# Editing a minibinder against a Nostoc repeat protein

A tyrosine, with its broad ring and polar tip, sits among the aliphatic and charged side chains of a mostly helical site on the target, a tetratricopeptide repeat protein from Nostoc sp. All structures here were computed, and every change in binding was a model's assessment of a predicted interface, not a measurement.

Target sequence: MQLGNTLVRQNRLSDAIATYQTALQFHPENFEIHLELAKTLEKDQKSDEAIAFYRCAIELNPDYSWLHKHLGDILAERGQINEASASYRHALQLQPRIL

Starting binder, 72 residues: SSPELREKFEKLIRLLNSGEPTEETVMEAVRVYREIKRLIPAREDLSEEEKERMHWIAAAPLLALMLKAERQ

The two are predicted to dock like this:
């Protein structure tokens, strides 16, 4: 986990991804590892893979509103507007005081 | 705060308040939202919590516009 975070800070994204994947072998339902792996894949421009791990992270912590908003951001950037609006709506249901 | 960031927020609100939105209007709003996200990290006068709130403040009008467009 901490080694992967260091590699991301050094912009060594492929090495970071491999480190996180190894960590998942030992902690397969760890929310933070799924989340950091998804963020690193997104930074490495592997958006399809990143979305998959963001969805896994959502399954592990469904009440984390940031995840739903961020998935909405990714979907919106890809032109998937109906899916983006659904994700944003879910995020705002978890954080209603923003509006 | 930044004049450029304020102008982008104002543009997003103007897009929301335009007439019947098209898919092109929504995609323009997505591009403006992306620019807002790009400008927020440079605000060293803001805490990480304040930056997160700005991301949410920008996302709300984008969602509202998307919902308006869905009704068409």

The binder met the target with its second and third helices, and Leu62, Leu63 and Met66 of helix 3 lay against that tyrosine, Tyr88. Each candidate was made from the running best and compared with it.

## Trp56→Phe

Trp56→Phe was predicted to bind better and became the running best. In binder helix 3, the tryptophan had touched target Ser65, Lys69, Ala91, Leu92, Gln95 and Ile98. Phenylalanine kept most of these, losing Leu92 and adding Trp66. Elsewhere, binder Val30 gained target Glu77, and binder Ala60 lost target Leu99. The smaller ring may have fitted more easily while still covering nonpolar surface.

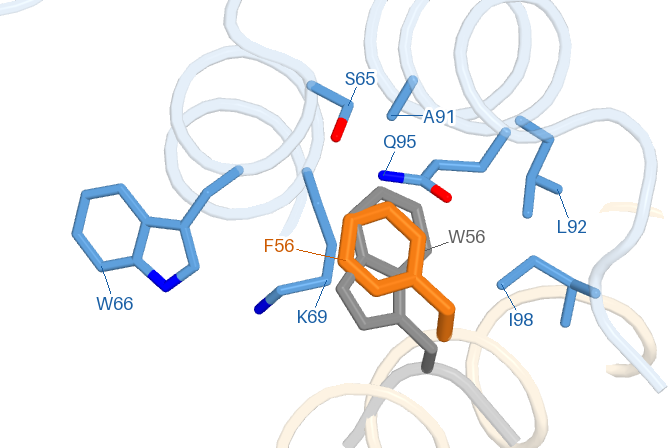
Trp56→Phe near target Trp66, Lys69, Leu92 and Ile98, with the old side chain gray, the new one orange and target residues blue. Throughout, dashed lines are the polar contacts of just the one model drawn; the discussion ignores those that don't recur across predictions.

## Phe56→Ala

Phe56→Ala ranked far lower, and the model could no longer place the binder reliably. A methyl group presumably could not span the surface from target Trp66 to Ile98 as the ring had.

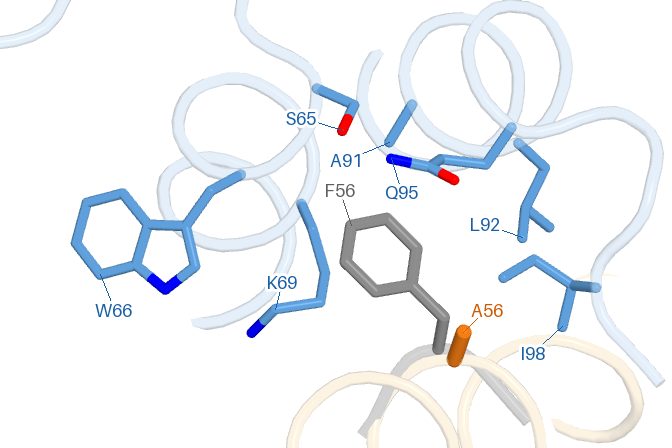
Phe56→Ala laid onto the earlier pose, near target Trp66, Lys69 and Ile98.

## Leu63→Ile

Predicted affinity was far lower with Leu63→Ile, and the binding mode became uncertain. The helix 3 leucine had nestled against target Ser85, Tyr88, Arg89 and Leu92. Isoleucine is equally large but branches next to the backbone, which may suit both this patch and the helix less well.

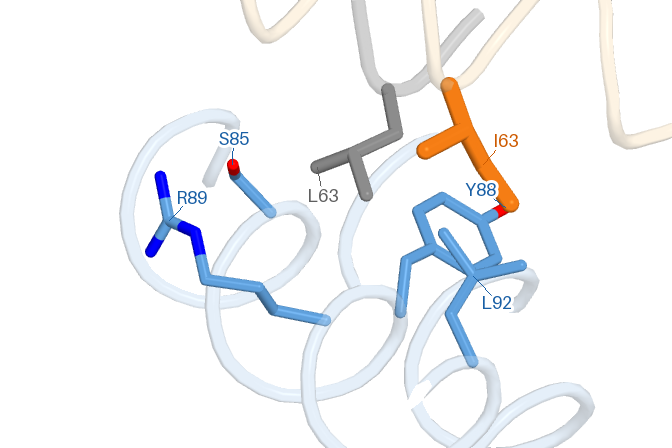
Leu63→Ile beside target Ser85, Tyr88, Arg89 and Leu92.

## Lys37→Ile

Lys37→Ile ranked higher and was kept. The helix 2 lysine had formed a salt bridge with target Asp73, whereas isoleucine made no lasting contact. Binder His55 gained a hydrogen bond to target Lys69, and target Glu77 exchanged its packing against binder Val30 for Arg34. Exposed salt bridges often contribute little because water competes for both charges, so the benefit may have come from these adjustments.

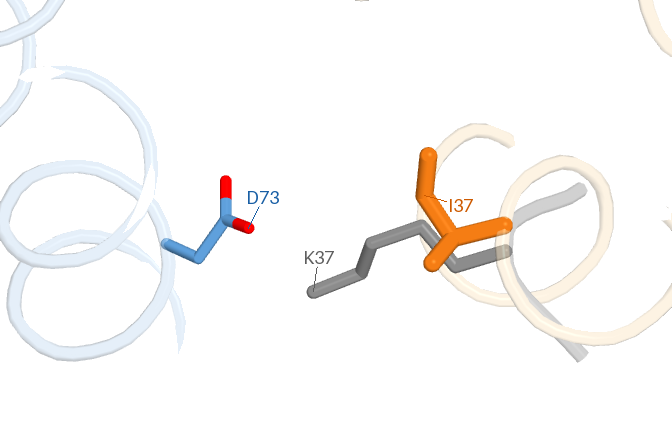
Lys37→Ile near target Asp73.

## Glu70→Arg

Glu70→Arg was a far poorer predicted binder, without a dependable placement. The glutamate, late in helix 3, had hydrogen-bonded to target Ser85. Arginine's longer side chain cannot accept such a bond, and its charge may have been repelled by nearby target Arg89.

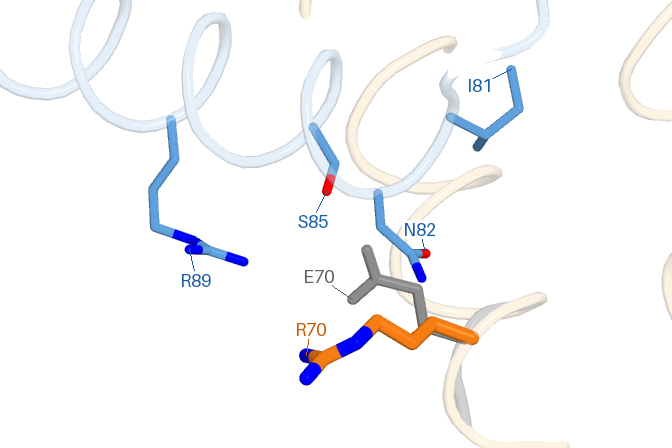
Glu70→Arg laid onto the earlier pose, near target Asn82, Ser85 and Arg89.

## Tyr33→Phe

Tyr33→Phe was predicted to be strongly deleterious, leaving the complex poorly defined. The helix 2 tyrosine had rested against target Asp73 and hydrogen-bonded to it. Phenylalanine lacks only the hydroxyl, which suggested that this donor to the carboxylate mattered.

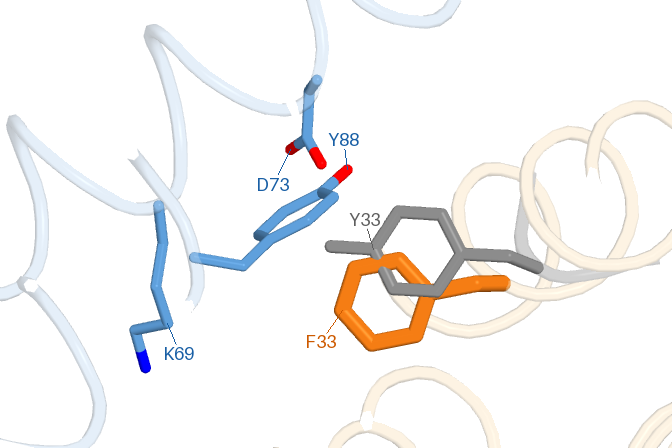
Tyr33→Phe near target Lys69, Asp73 and Tyr88.

## Tyr33→Glu/Met66→Leu

Tyr33→Glu/Met66→Leu ranked far lower, and no trustworthy arrangement emerged. Glutamate replaced the partner of target Asp73 with a like charge. In helix 3, branched leucine replaced a flexible methionine that had lain across target Ile81, Ala84, Ser85 and Tyr88. Losing the tyrosine might have sufficed, so the leucine's effect remained unknown.

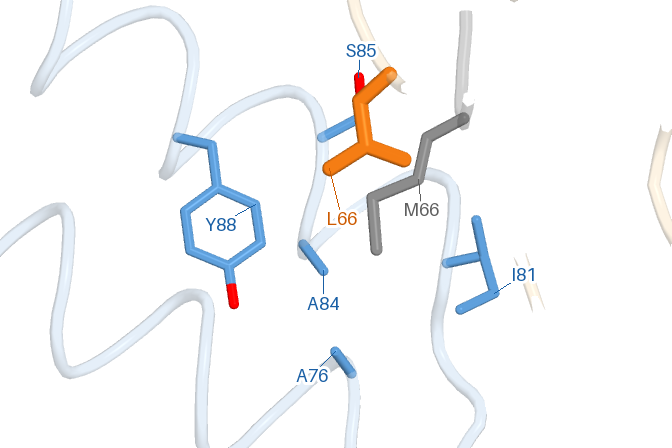
The Met66→Leu edit among target Ile81, Ala84, Ser85 and Tyr88.

## Ala69→Trp/Arg71→Ala

Ala69→Trp/Arg71→Ala was a better predicted binder and took over as the running best. Neither original residue, near the end of helix 3, had consistently touched the target. The new tryptophan reached target Ile81, while Ala71 stayed out of contact. Covering more of that nonpolar side chain was a plausible benefit, but neither edit was tested alone.

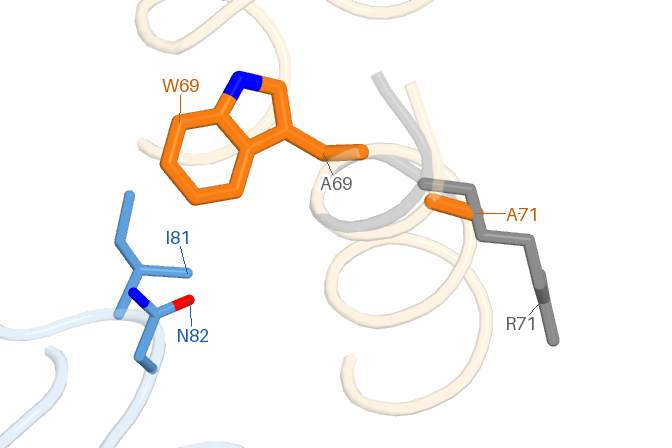
Ala69→Trp/Arg71→Ala near target Ile81 and Asn82.

## Val30→Arg

With Val30→Arg, predicted affinity was far lower and the model settled on no convincing complex. The helix 2 valine had sat against target Ala76. That small nonpolar contact probably left too little room for a long, charged side chain, even with target Glu77 close by.

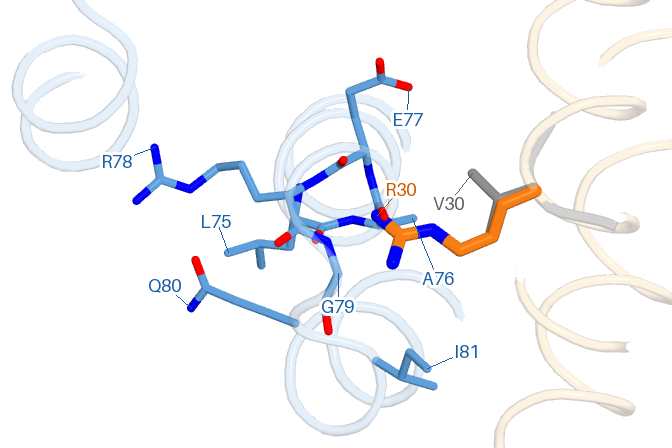
Val30→Arg laid onto the earlier pose, near target Ala76, Glu77 and Ile81.

## Ser47→Thr

Ser47→Thr was predicted to be neutral and was not retained. Neither small hydroxyl side chain engaged the target from this binder loop.

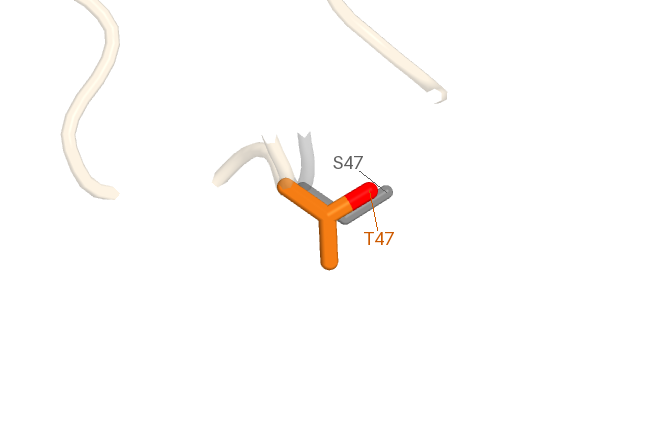
Ser47→Thr, with no target residue close enough to be drawn.

## Glu52→Asp/Ile57→Leu

Glu52→Asp/Ile57→Leu was predicted to bind worse. In helix 3, the shorter aspartate lost glutamate's contact with target Trp66, while leucine touched target Ile98 as isoleucine had. Reduced reach at binder position 52 could have been responsible, as could the altered shape at 57.

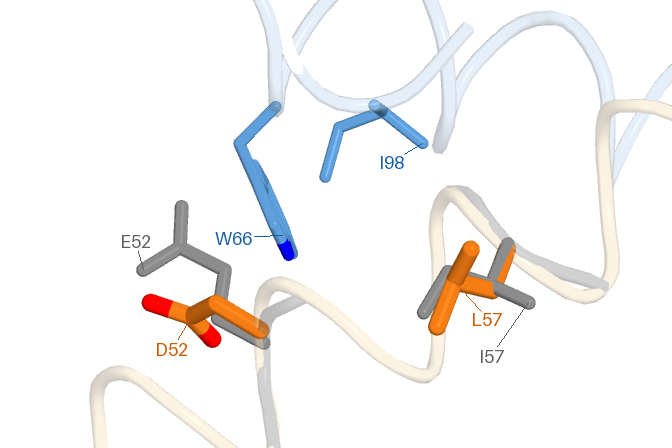
Glu52→Asp/Ile57→Leu beside target Trp66 and Ile98.

## Phe56→Arg

Phe56→Arg ranked far lower, with the binder's placement in doubt. The ring's contacts, which by now included target Leu92 again, were largely nonpolar. Arginine offered length but probably matched them poorly, and it would bring positive charge near target Lys69 and Arg97.

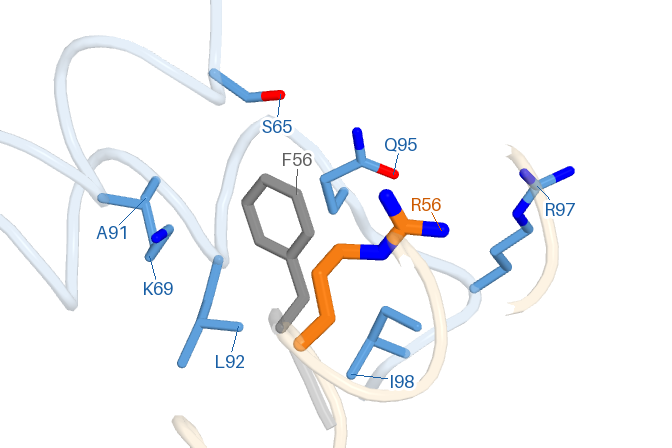
Phe56→Arg laid onto the earlier pose, near target Lys69, Leu92, Arg97 and Ile98.

## Leu63→Val/Trp69→Tyr

Leu63→Val/Trp69→Tyr was predicted to bind far worse and gave no reliable complex. Valine shortened the side chain facing target Tyr88 and Leu92, and tyrosine offered target Ile81 a smaller ring. Valine branches like the isoleucine tried earlier, making it the likelier cause, though the edits were not separated.

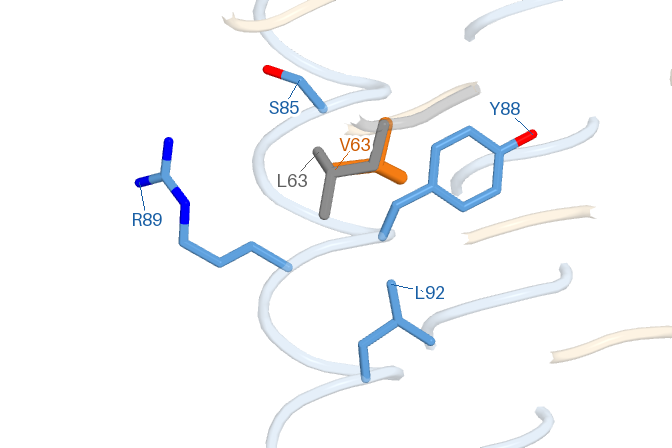
The Leu63→Val edit laid onto the earlier pose, near target Ser85, Tyr88, Arg89 and Leu92.

## His55→Ser

His55→Ser ranked about level, so histidine stayed. From helix 3 it had touched target Trp66 and Lys69 and hydrogen-bonded to the latter. Serine only grazed Lys69, but binder Tyr33 gained a hydrogen bond to that lysine, perhaps compensating.

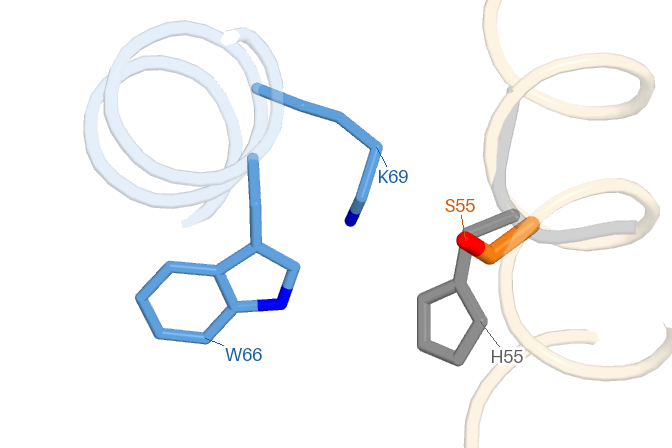
His55→Ser beside target Trp66 and Lys69.

## Leu65→Val

Leu65→Val left predicted affinity essentially unchanged and was set aside. Neither residue at this helix 3 position held a target contact, which may explain why valine was tolerated here.

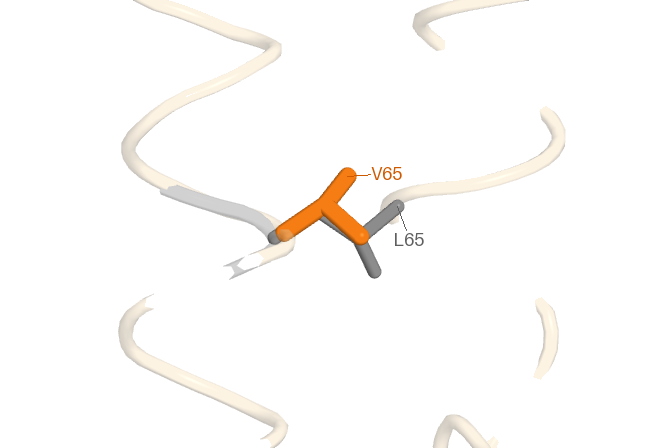
Leu65→Val, with no target residue near enough to appear.

## Glu70→Gln

Glu70→Gln was predicted to be neutral, and the running best stood. Glutamate had touched target Asn82 and hydrogen-bonded to Ser85; glutamine hydrogen-bonded to both. Together with the arginine result, this suggested that a similarly sized hydrogen-bond acceptor sufficed without a negative charge.

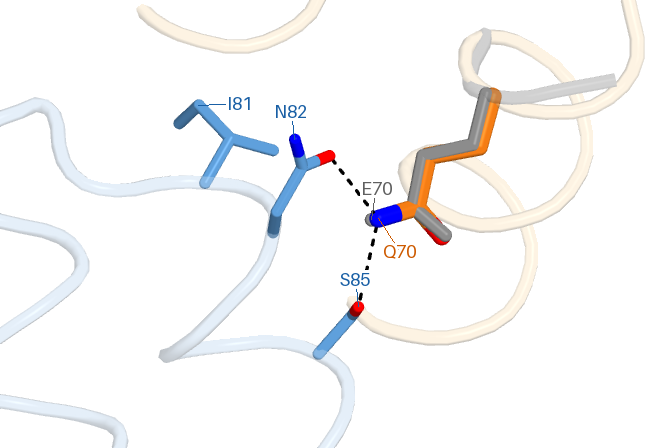
Glu70→Gln near target Ile81, Asn82 and Ser85.

## Phe56→Thr

Phe56→Thr was a far poorer predicted binder whose position could not be pinned down. Short, polar threonine probably left much of the surface between target Trp66, Leu92 and Ile98 uncovered. Like alanine and arginine, it lacked an aromatic ring.

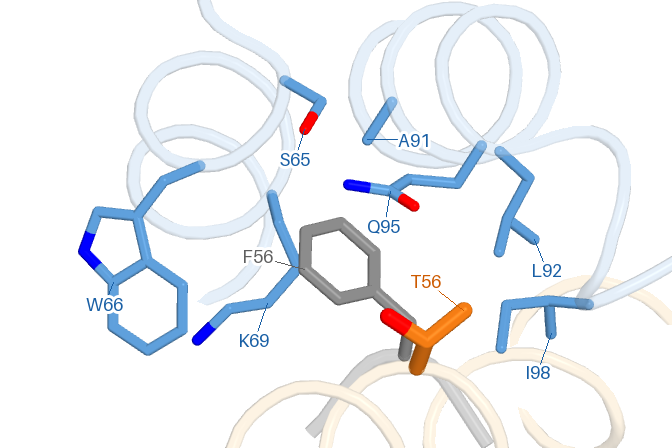
Phe56→Thr laid onto the earlier pose, near target Trp66, Leu92 and Ile98.

## Glu52→Lys

Glu52→Lys ranked much the same and was not adopted. Lysine touched target Trp66 just as glutamate had. Tolerance of the reversed charge suggested that reach mattered more here, consistent with the contact lost by aspartate.

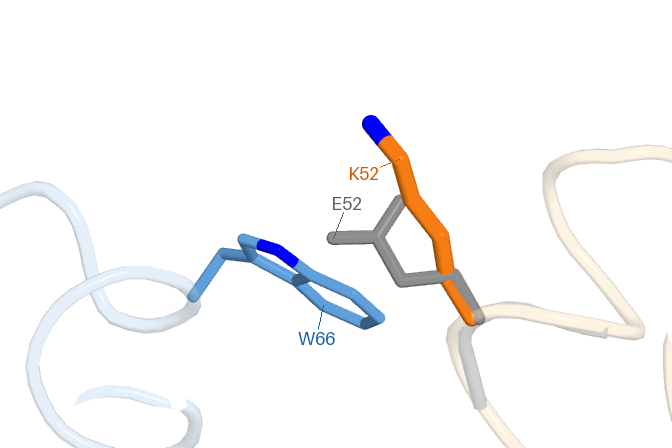
Glu52→Lys beside target Trp66.

## The final design

The best design carried Lys37→Ile/Trp56→Phe/Ala69→Trp/Arg71→Ala. It was predicted to bind far better than the starting binder, with a confidently modelled interface.

Final sequence: SSPELREKFEKLIRLLNSGEPTEETVMEAVRVYREIIRLIPAREDLSEEEKERMHFIAAAPLLALMLKWEAQ

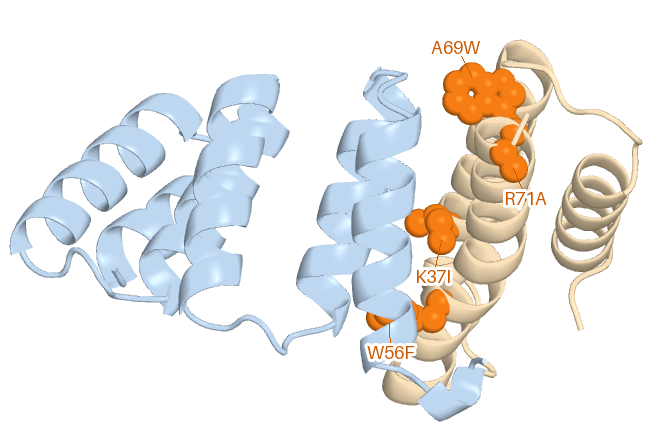
The whole final complex, with the target pale blue, the binder pale orange and side chains that differ from the start as orange spheres.

## What this target wants

In binder helix 3, the predictions favored an aromatic ring at 56, phenylalanine over tryptophan, spanning target Trp66, Leu92 and Ile98. They also favored leucine at 63 against target Tyr88 and Leu92. Binder Met66 and Trp69 covered target Ile81, although their individual contributions were not isolated. Position 70 accepted glutamate or glutamine beside target Ser85, and position 52 accepted a long side chain of either charge against target Trp66.

In helix 2, the predictions favored tyrosine at 33, with its hydroxyl available to target Asp73, and compact valine at 30 against target Ala76. Isoleucine was preferred to the salt-bridging lysine at 37. The edits tried at binder positions 47, 55 and 65 made little predicted difference.

The changes to avoid, by these predictions, were small or charged residues at binder position 56, branching next to the backbone at 63, loss of the tyrosine hydroxyl at 33, and arginine at 30 or 70.